Scientist: The target is a DUF1659 domain-containing protein from Desulfitobacteriaceae: MSIIAEALNSALIAIYQSGSTPAGSPVTRQKSLSYVRADASEEALYDVAQALFSLSQHPLQDVQLKRNFRLIEE
The starting nanobody is: QVQLVESGGGLVQPGGSLRLSCAASGFTISDYWMTWVRQAPGKGPEWIAVINENGNAYRTDSTKGRFTISRDNAKNTLYLQMTSLKPEDTALYYCAKDGDDDDPHDYRGPGTQVTVSS

Predicted complex (target, then binder):
Amino acid sequence: MSIIAEALNSALIAIYQSGSTPAGSPVTRQKSLSYVRADASEEALYDVAQALFSLSQHPLQDVQLKRNFRLIEE
Amino acid sequence: QVQLVESGGGLVQPGGSLRLSCAASGFTISDYWMTWVRQAPGKGPEWIAVINENGNAYRTDSTKGRFTISRDNAKNTLYLQMTSLKPEDTALYYCAKDGDDDDPHDYRGPGTQVTVSS
Repeated sequence: MSIIAEALNSALIAIYQSGSTPAGSPVTRQKSLSYVRADASEEALYDVAQALFSLSQHPLQDVQLKRNFRLIEE
Repeated sequence: QVQLVESGGGLVQPGGSLRLSCAASGFTISDYWMTWVRQAPGKGPEWIAVINENGNAYRTDSTKGRFTISRDNAKNTLYLQMTSLKPEDTALYYCAKDGDDDDPHDYRGPGTQVTVSS
């Protein structure tokens, strides 16, 4: 018996600065892109996030990738 | 309430073109990342193009530059222009509103079927 991980679609999470508190600390928000192919490279996904924010007034602060797997018996 | 309705699908010969439409109501599409996603028979869903609030658009490499996302903010409608269609593009195509901090739920429409066959 062997258990394998079957990759499911992933999500790309972009965290950006939406403003500042009255004290000047950054306020962050996030947007997500669901249904990212399991085999998409991290570099390509990072480039997507950078490009989506390239003309934004909201600076991109962090890029996260959530990968999902289903465990199945072979 | 958020509603997305796709149209423009159908049967097309290889090499053909189609323009898909996604009429949105209950929200303003220019406030969100909007995507086109497809799901072929027996496969998981796959995003193929995204457009952000500023109109910047990106598309997955898997379509090799044949599909273009756009929108008409006045009509609150998202578009996908498909060209040089191949049998492998046969799938259910639907649009989606991606979640954010204000509404973490993703919303999608029921989809429009595209079938590429000779």
How does it sit?

Colleague: All structures and outcomes here are computed, with no experiment behind them. The binder lies along the target strand from R29 to V36 and against a helix. Binder W33, W47 and V50 cover target L33, with W33 and V50 also reaching target L52. Acidic residues in the binder's CDR3 loop pair with target R29 and K31.

Scientist: After Y32->N, D101->Y and D102->E in the binder, does binding go down?

Colleague: No, predicted binding stays level, so the parent sequence, our best so far, is unchanged. Binder Y32 has no stable contact, while D101 and D102 engage target R29. The candidate cannot be placed reliably, leaving its contacts unknown.

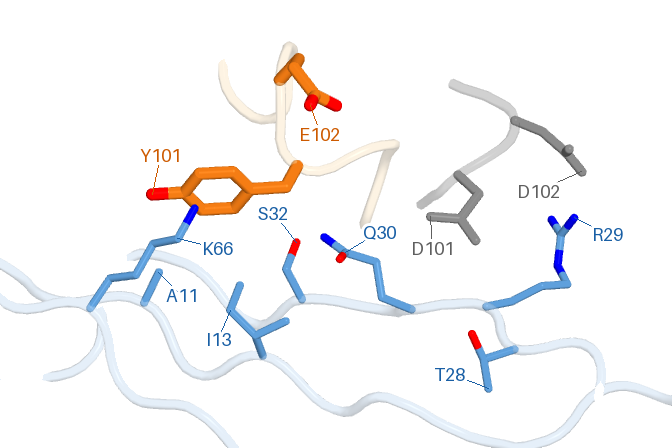
D101->Y and D102->E overlaid on the parent's pose near target R29 and Q30, with old side chains gray, new ones orange and target residues blue. Dashes in these pictures mark polar contacts in a single prediction; a bond that most other predictions lack is treated as absent in the text.

Scientist: Could Y58->F give the binder a tighter hold?

Colleague: No, the modelled hold stays similar, and the parent stands. Binder Y58 rests against target A51. Phenylalanine keeps the ring without the hydroxyl, but its placement is uncertain.

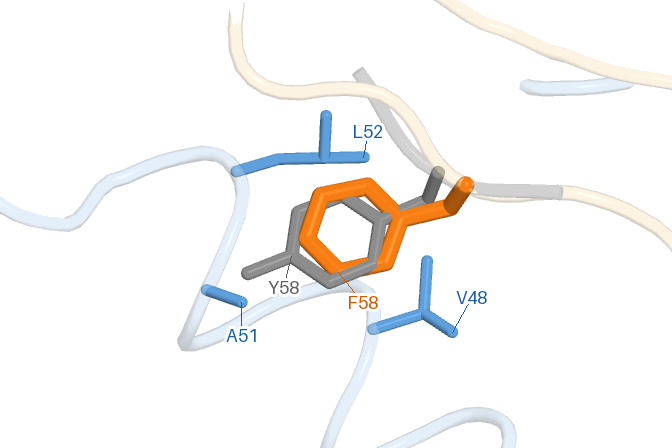
Y58->F beside target V48, A51 and L52.

Scientist: What do W33->R, V50->F and N52->W do to the strength of the complex?

Colleague: They are predicted to weaken it and are dropped. All three original residues touch target L52, with binder N52 hydrogen-bonding to its backbone. No reliable pose emerges, but added charge and bulk may disrupt this largely nonpolar patch.

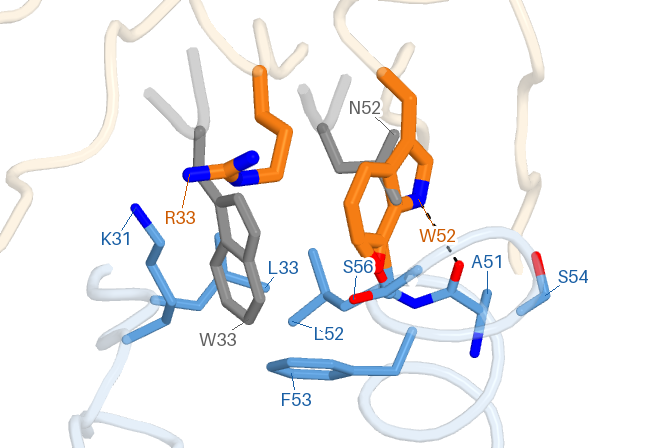
W33->R and N52->W near target K31, L33, L52 and F53.

Scientist: Do E53->D, D98->L and D101->Y leave affinity intact?

Colleague: Yes, predicted affinity is intact, though no better, so the parent stays. The shorter binder D53 loses the salt bridge to target K31, L98 only grazes target S32 and L33, and Y101 keeps target R29 but loses the Q30 hydrogen bond. A new backbone hydrogen bond from binder G99 to target K31 may partly compensate.

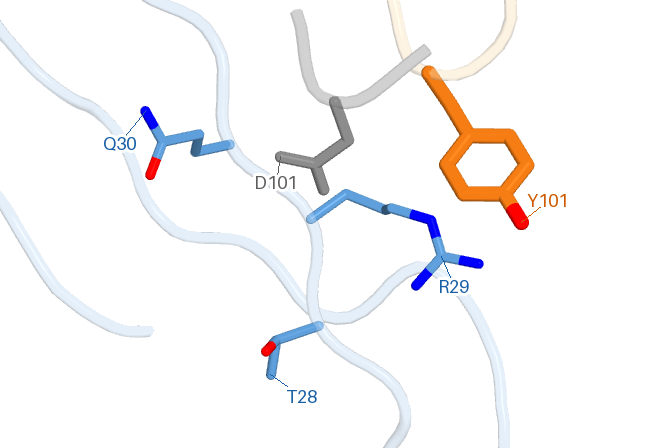
D101->Y beside target T28, R29 and Q30.

Scientist: Does binding fall after Y32->G?

Colleague: No, it is computed to stay level, and the parent is retained. Binder Y32 has no steady partner and glycine merely brushes target K31, suggesting the ring contributes little.

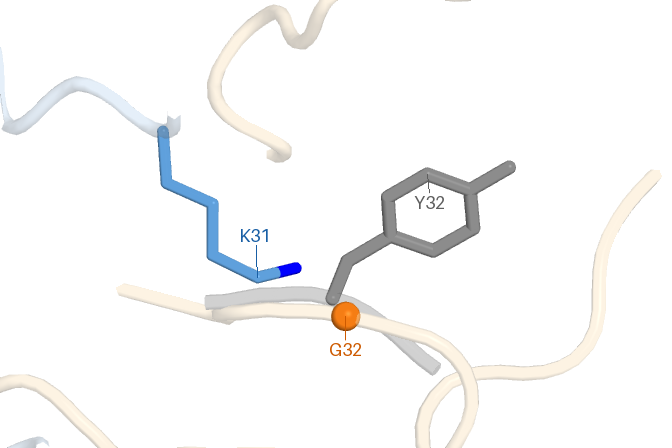
Y32->G near target K31.

Scientist: Could D31->E, N56->H and Y58->F tighten the hold?

Colleague: No, the expected hold is similar, so none is kept. Binder E31 loses a faint contact with target K31, H56 settles against target L55, and F58 reaches target L52 as well as A51. The extra packing brings no evident benefit.

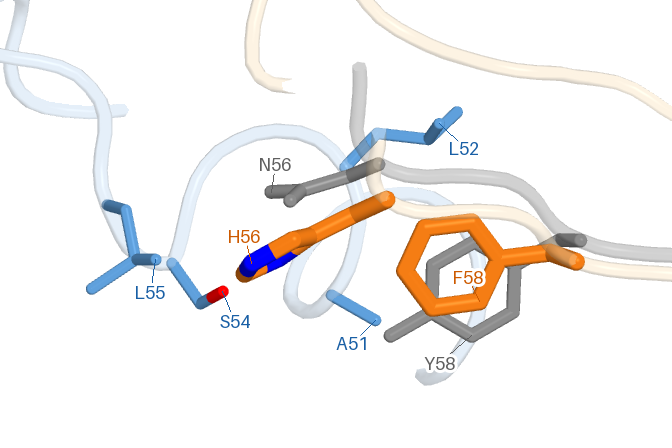
Y58->F and N56->H beside target A51, L52 and L55.

Scientist: What does D98->M do to the complex?

Colleague: It strengthens it in the prediction and enters the parent sequence. Aspartate contacts only target L33, whereas methionine lies along L33, S34 and Y35. A flexible, nonpolar chain probably suits these leucine and tyrosine neighbours better than a charge does. Binder D101 also gains a salt bridge to target R29.

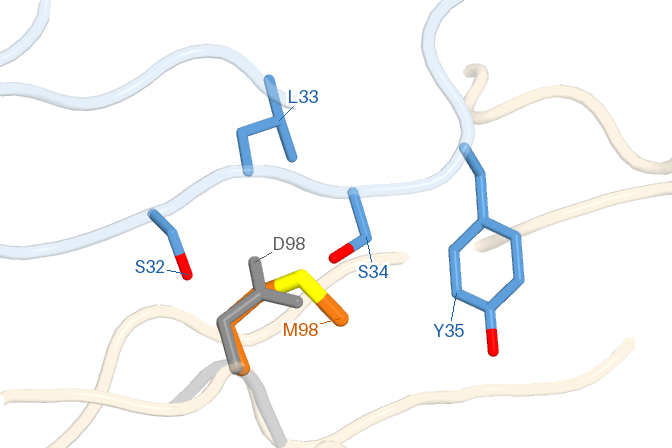
D98->M alongside target L33, S34 and Y35.

Scientist: Does affinity survive W33->R, D101->S and D102->Y?

Colleague: No, predicted affinity drops sharply, and the parent stays. Binder W33 covers target L33, L52 and F53, while both aspartates form salt bridges with target R29. The candidate has no dependable pose, but it plausibly sacrifices both nonpolar packing and charge pairing.

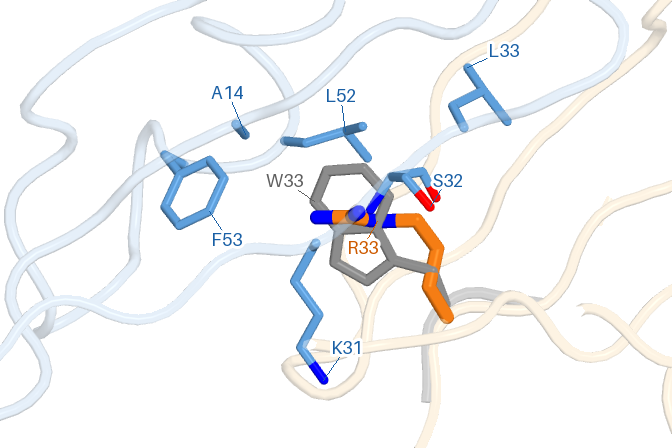
W33->R overlaid on the parent's pose near target K31, L33, L52 and F53.

Scientist: After Y58->W, M98->L and D101->Q, does binding go down?

Colleague: Yes, modelled binding falls steeply, so they are discarded. In the parent, Y58 meets target V48 and A51, M98 follows the strand, and D101 pairs with target R29. Neutral glutamine cannot keep that salt bridge, but the new geometry is uncertain and no single mutation can be blamed.

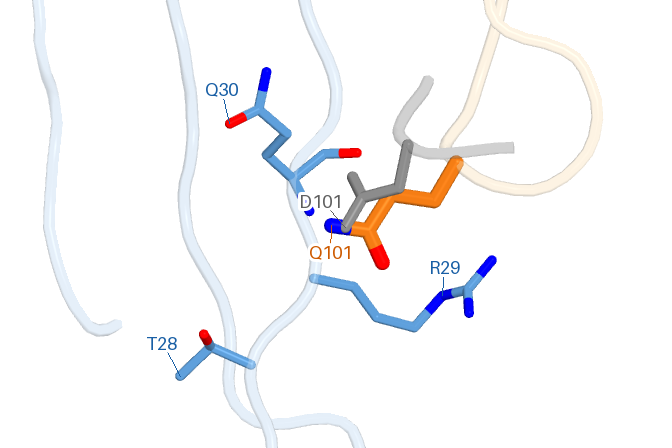
D101->Q near target T28, R29 and Q30.

Scientist: Could N54->G, Y58->R and H105->D give a tighter hold?

Colleague: Yes, a tighter hold is predicted, and all three join the parent sequence. Binder R58 touches target L52 besides V48 and A51, perhaps using the nonpolar stem of its side chain. Binder G54 gives up faint contacts with target L55 and S56, and position 105 has no stable partner before or after. The credit cannot be divided.

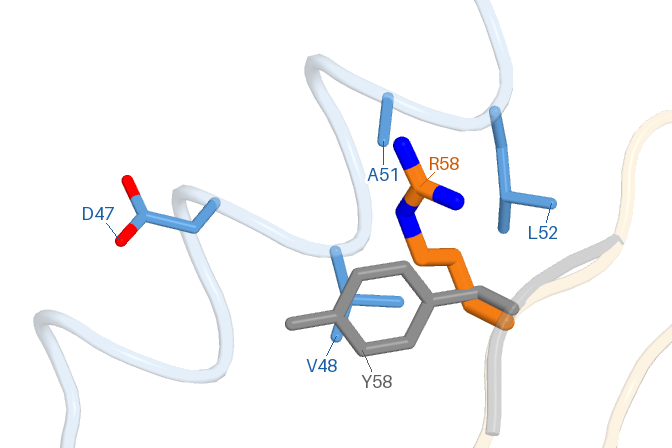
Y58->R beside target D47, V48, A51 and L52.

Scientist: How do N52->E, N56->D and D101->G affect the strength of the complex?

Colleague: They greatly weaken the modelled complex and are left behind. Binder N52 and D101 hydrogen-bond to the backbone of target L52 and Q30 respectively, while N56 skims the helix. Acids may suit that helix poorly, and glycine may loosen CDR3, though there is no trustworthy pose to check.

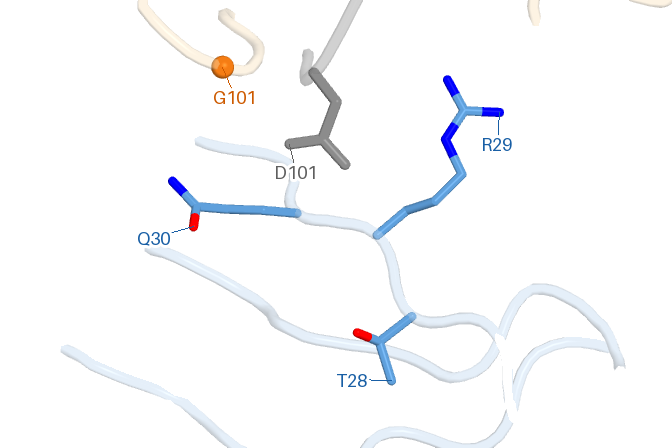
D101->G near target T28, R29 and Q30.

Scientist: Does N56->I leave affinity intact?

Colleague: Yes, computed affinity is about the same, so the parent stands. Isoleucine turns a glancing contact with target L55 into packing, but binder R58 loses target L52, possibly cancelling the gain.

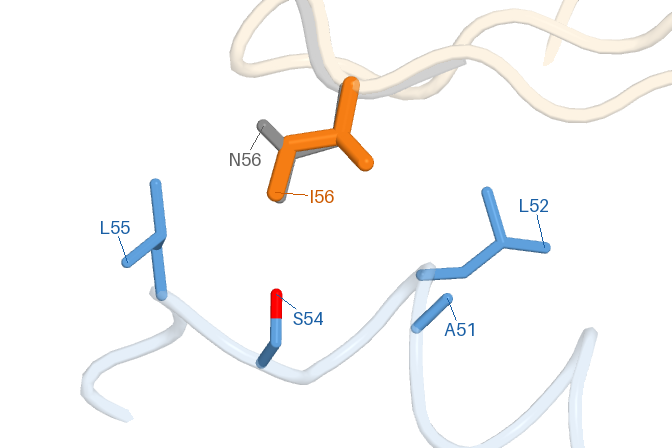
N56->I beside target A51, L52, S54 and L55.

Scientist: Does binding go down when N56->I comes with G99->D and D103->E?

Colleague: No, predicted binding goes up instead, making this the parent sequence. Binder I56 now lies against target L52 and L55, which asparagine only brushes. Neither D99 nor E103 holds a steady contact, but binder D100 gains a hydrogen bond to target Y16 and packing against R29. Since isoleucine alone changes little, the CDR3 mutations seem to matter, perhaps by reshaping the loop.

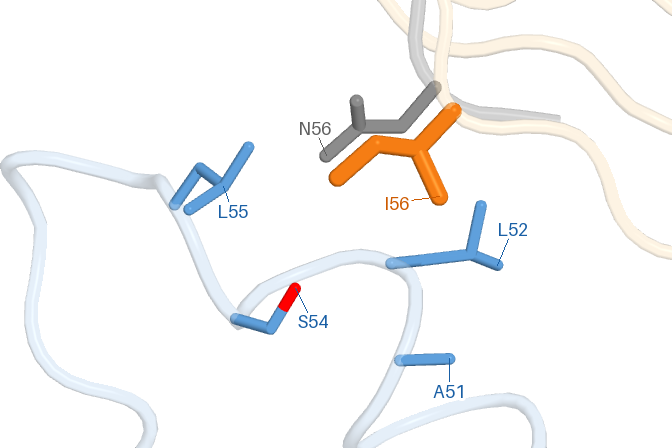
N56->I near target L52 and L55.

Scientist: Could D100->W, D101->W and D102->S tighten the hold?

Colleague: No, the predicted hold is far looser, and the parent is kept. Binder W100 meets target Y16, K31 and H58, and W101 meets target R29, but the aspartates' salt bridges to R29 and K31 and hydrogen bonds to Q30 vanish. Position 102 has no steady contact either way. Aromatic bulk apparently cannot replace that polar network.

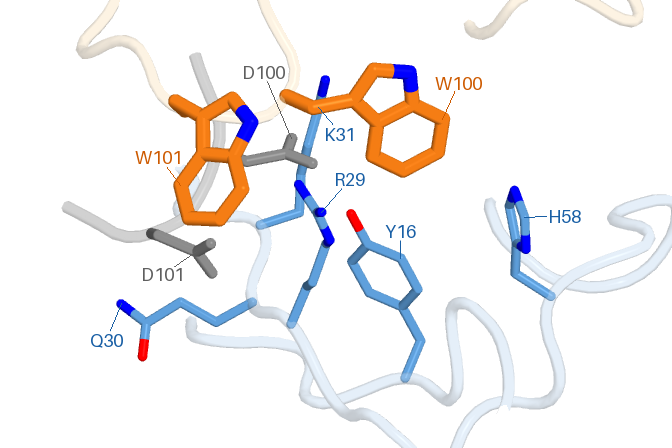
D100->W and D101->W among target Y16, R29, Q30, K31 and H58.

Scientist: What does I56->W do to the complex?

Colleague: It is predicted to weaken it greatly, so isoleucine stays. Tryptophan keeps target L55 but loses L52, although binder R58 regains that leucine. The large ring may fit poorly here, but the contacts hardly explain so big a drop.

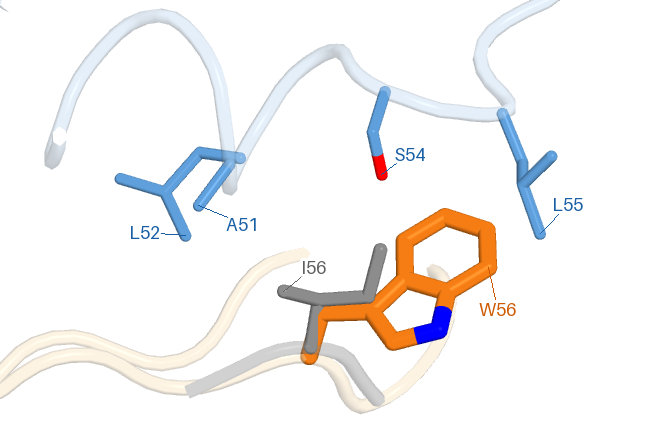
I56->W beside target L52, S54 and L55.

Scientist: Is affinity preserved with N52->S, D100->R and D102->S?

Colleague: No, expected affinity drops, and the parent remains. Binder S52 loses the hydrogen bond to target L52. Binder R100 only grazes target Y16 and Q30, losing the salt bridges to R29 and K31, which probably repel it. Position 102 still has no stable partner.

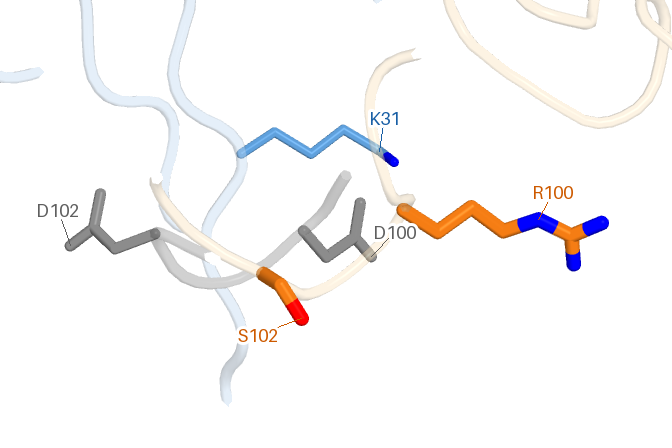
D100->R and D102->S near target K31, with the parent overlaid on the candidate's pose.

Scientist: Which design is best overall?

Colleague: The one carrying N54->G, N56->I, Y58->R, D98->M, G99->D, D103->E and H105->D. It is predicted to bind far better than the start, with moderate confidence in its interface: QVQLVESGGGLVQPGGSLRLSCAASGFTISDYWMTWVRQAPGKGPEWIAVINEGGIARRTDSTKGRFTISRDNAKNTLYLQMTSLKPEDTALYYCAKMDDDDEPDDYRGPGTQVTVSS

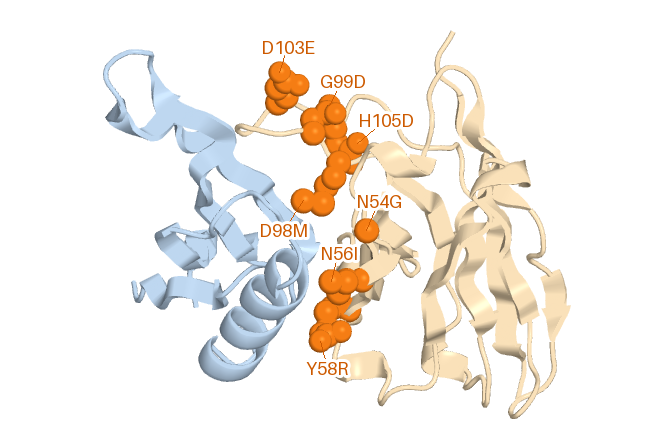
The final complex, with the target pale blue, the binder pale orange and side chains that differ from the start as orange spheres.

Scientist: So what does this target want from a binder?

Colleague: The predictions favor a nonpolar centre with acidic edges. Binder W33, W47 and V50 together cover target L33, Y35, L52 and F53, and N52 hydrogen-bonds to the helix backbone. Methionine at 98, against the strand, is the only mutation to improve predicted binding alone. Along the helix, binder I56 and R58 supply packing, though their gains come only in combinations. At the edges, binder E46 pairs with target R37, D100 with target R29 and K31, and D101 with target R29.

The predictions disfavor tryptophan at binder position 56, and combinations that put arginine at 33, replace N52 or remove the acid at 100. Binder D101 is less clear-cut: candidates with tyrosine there stay level, while those with other replacements fare far worse, always alongside other mutations.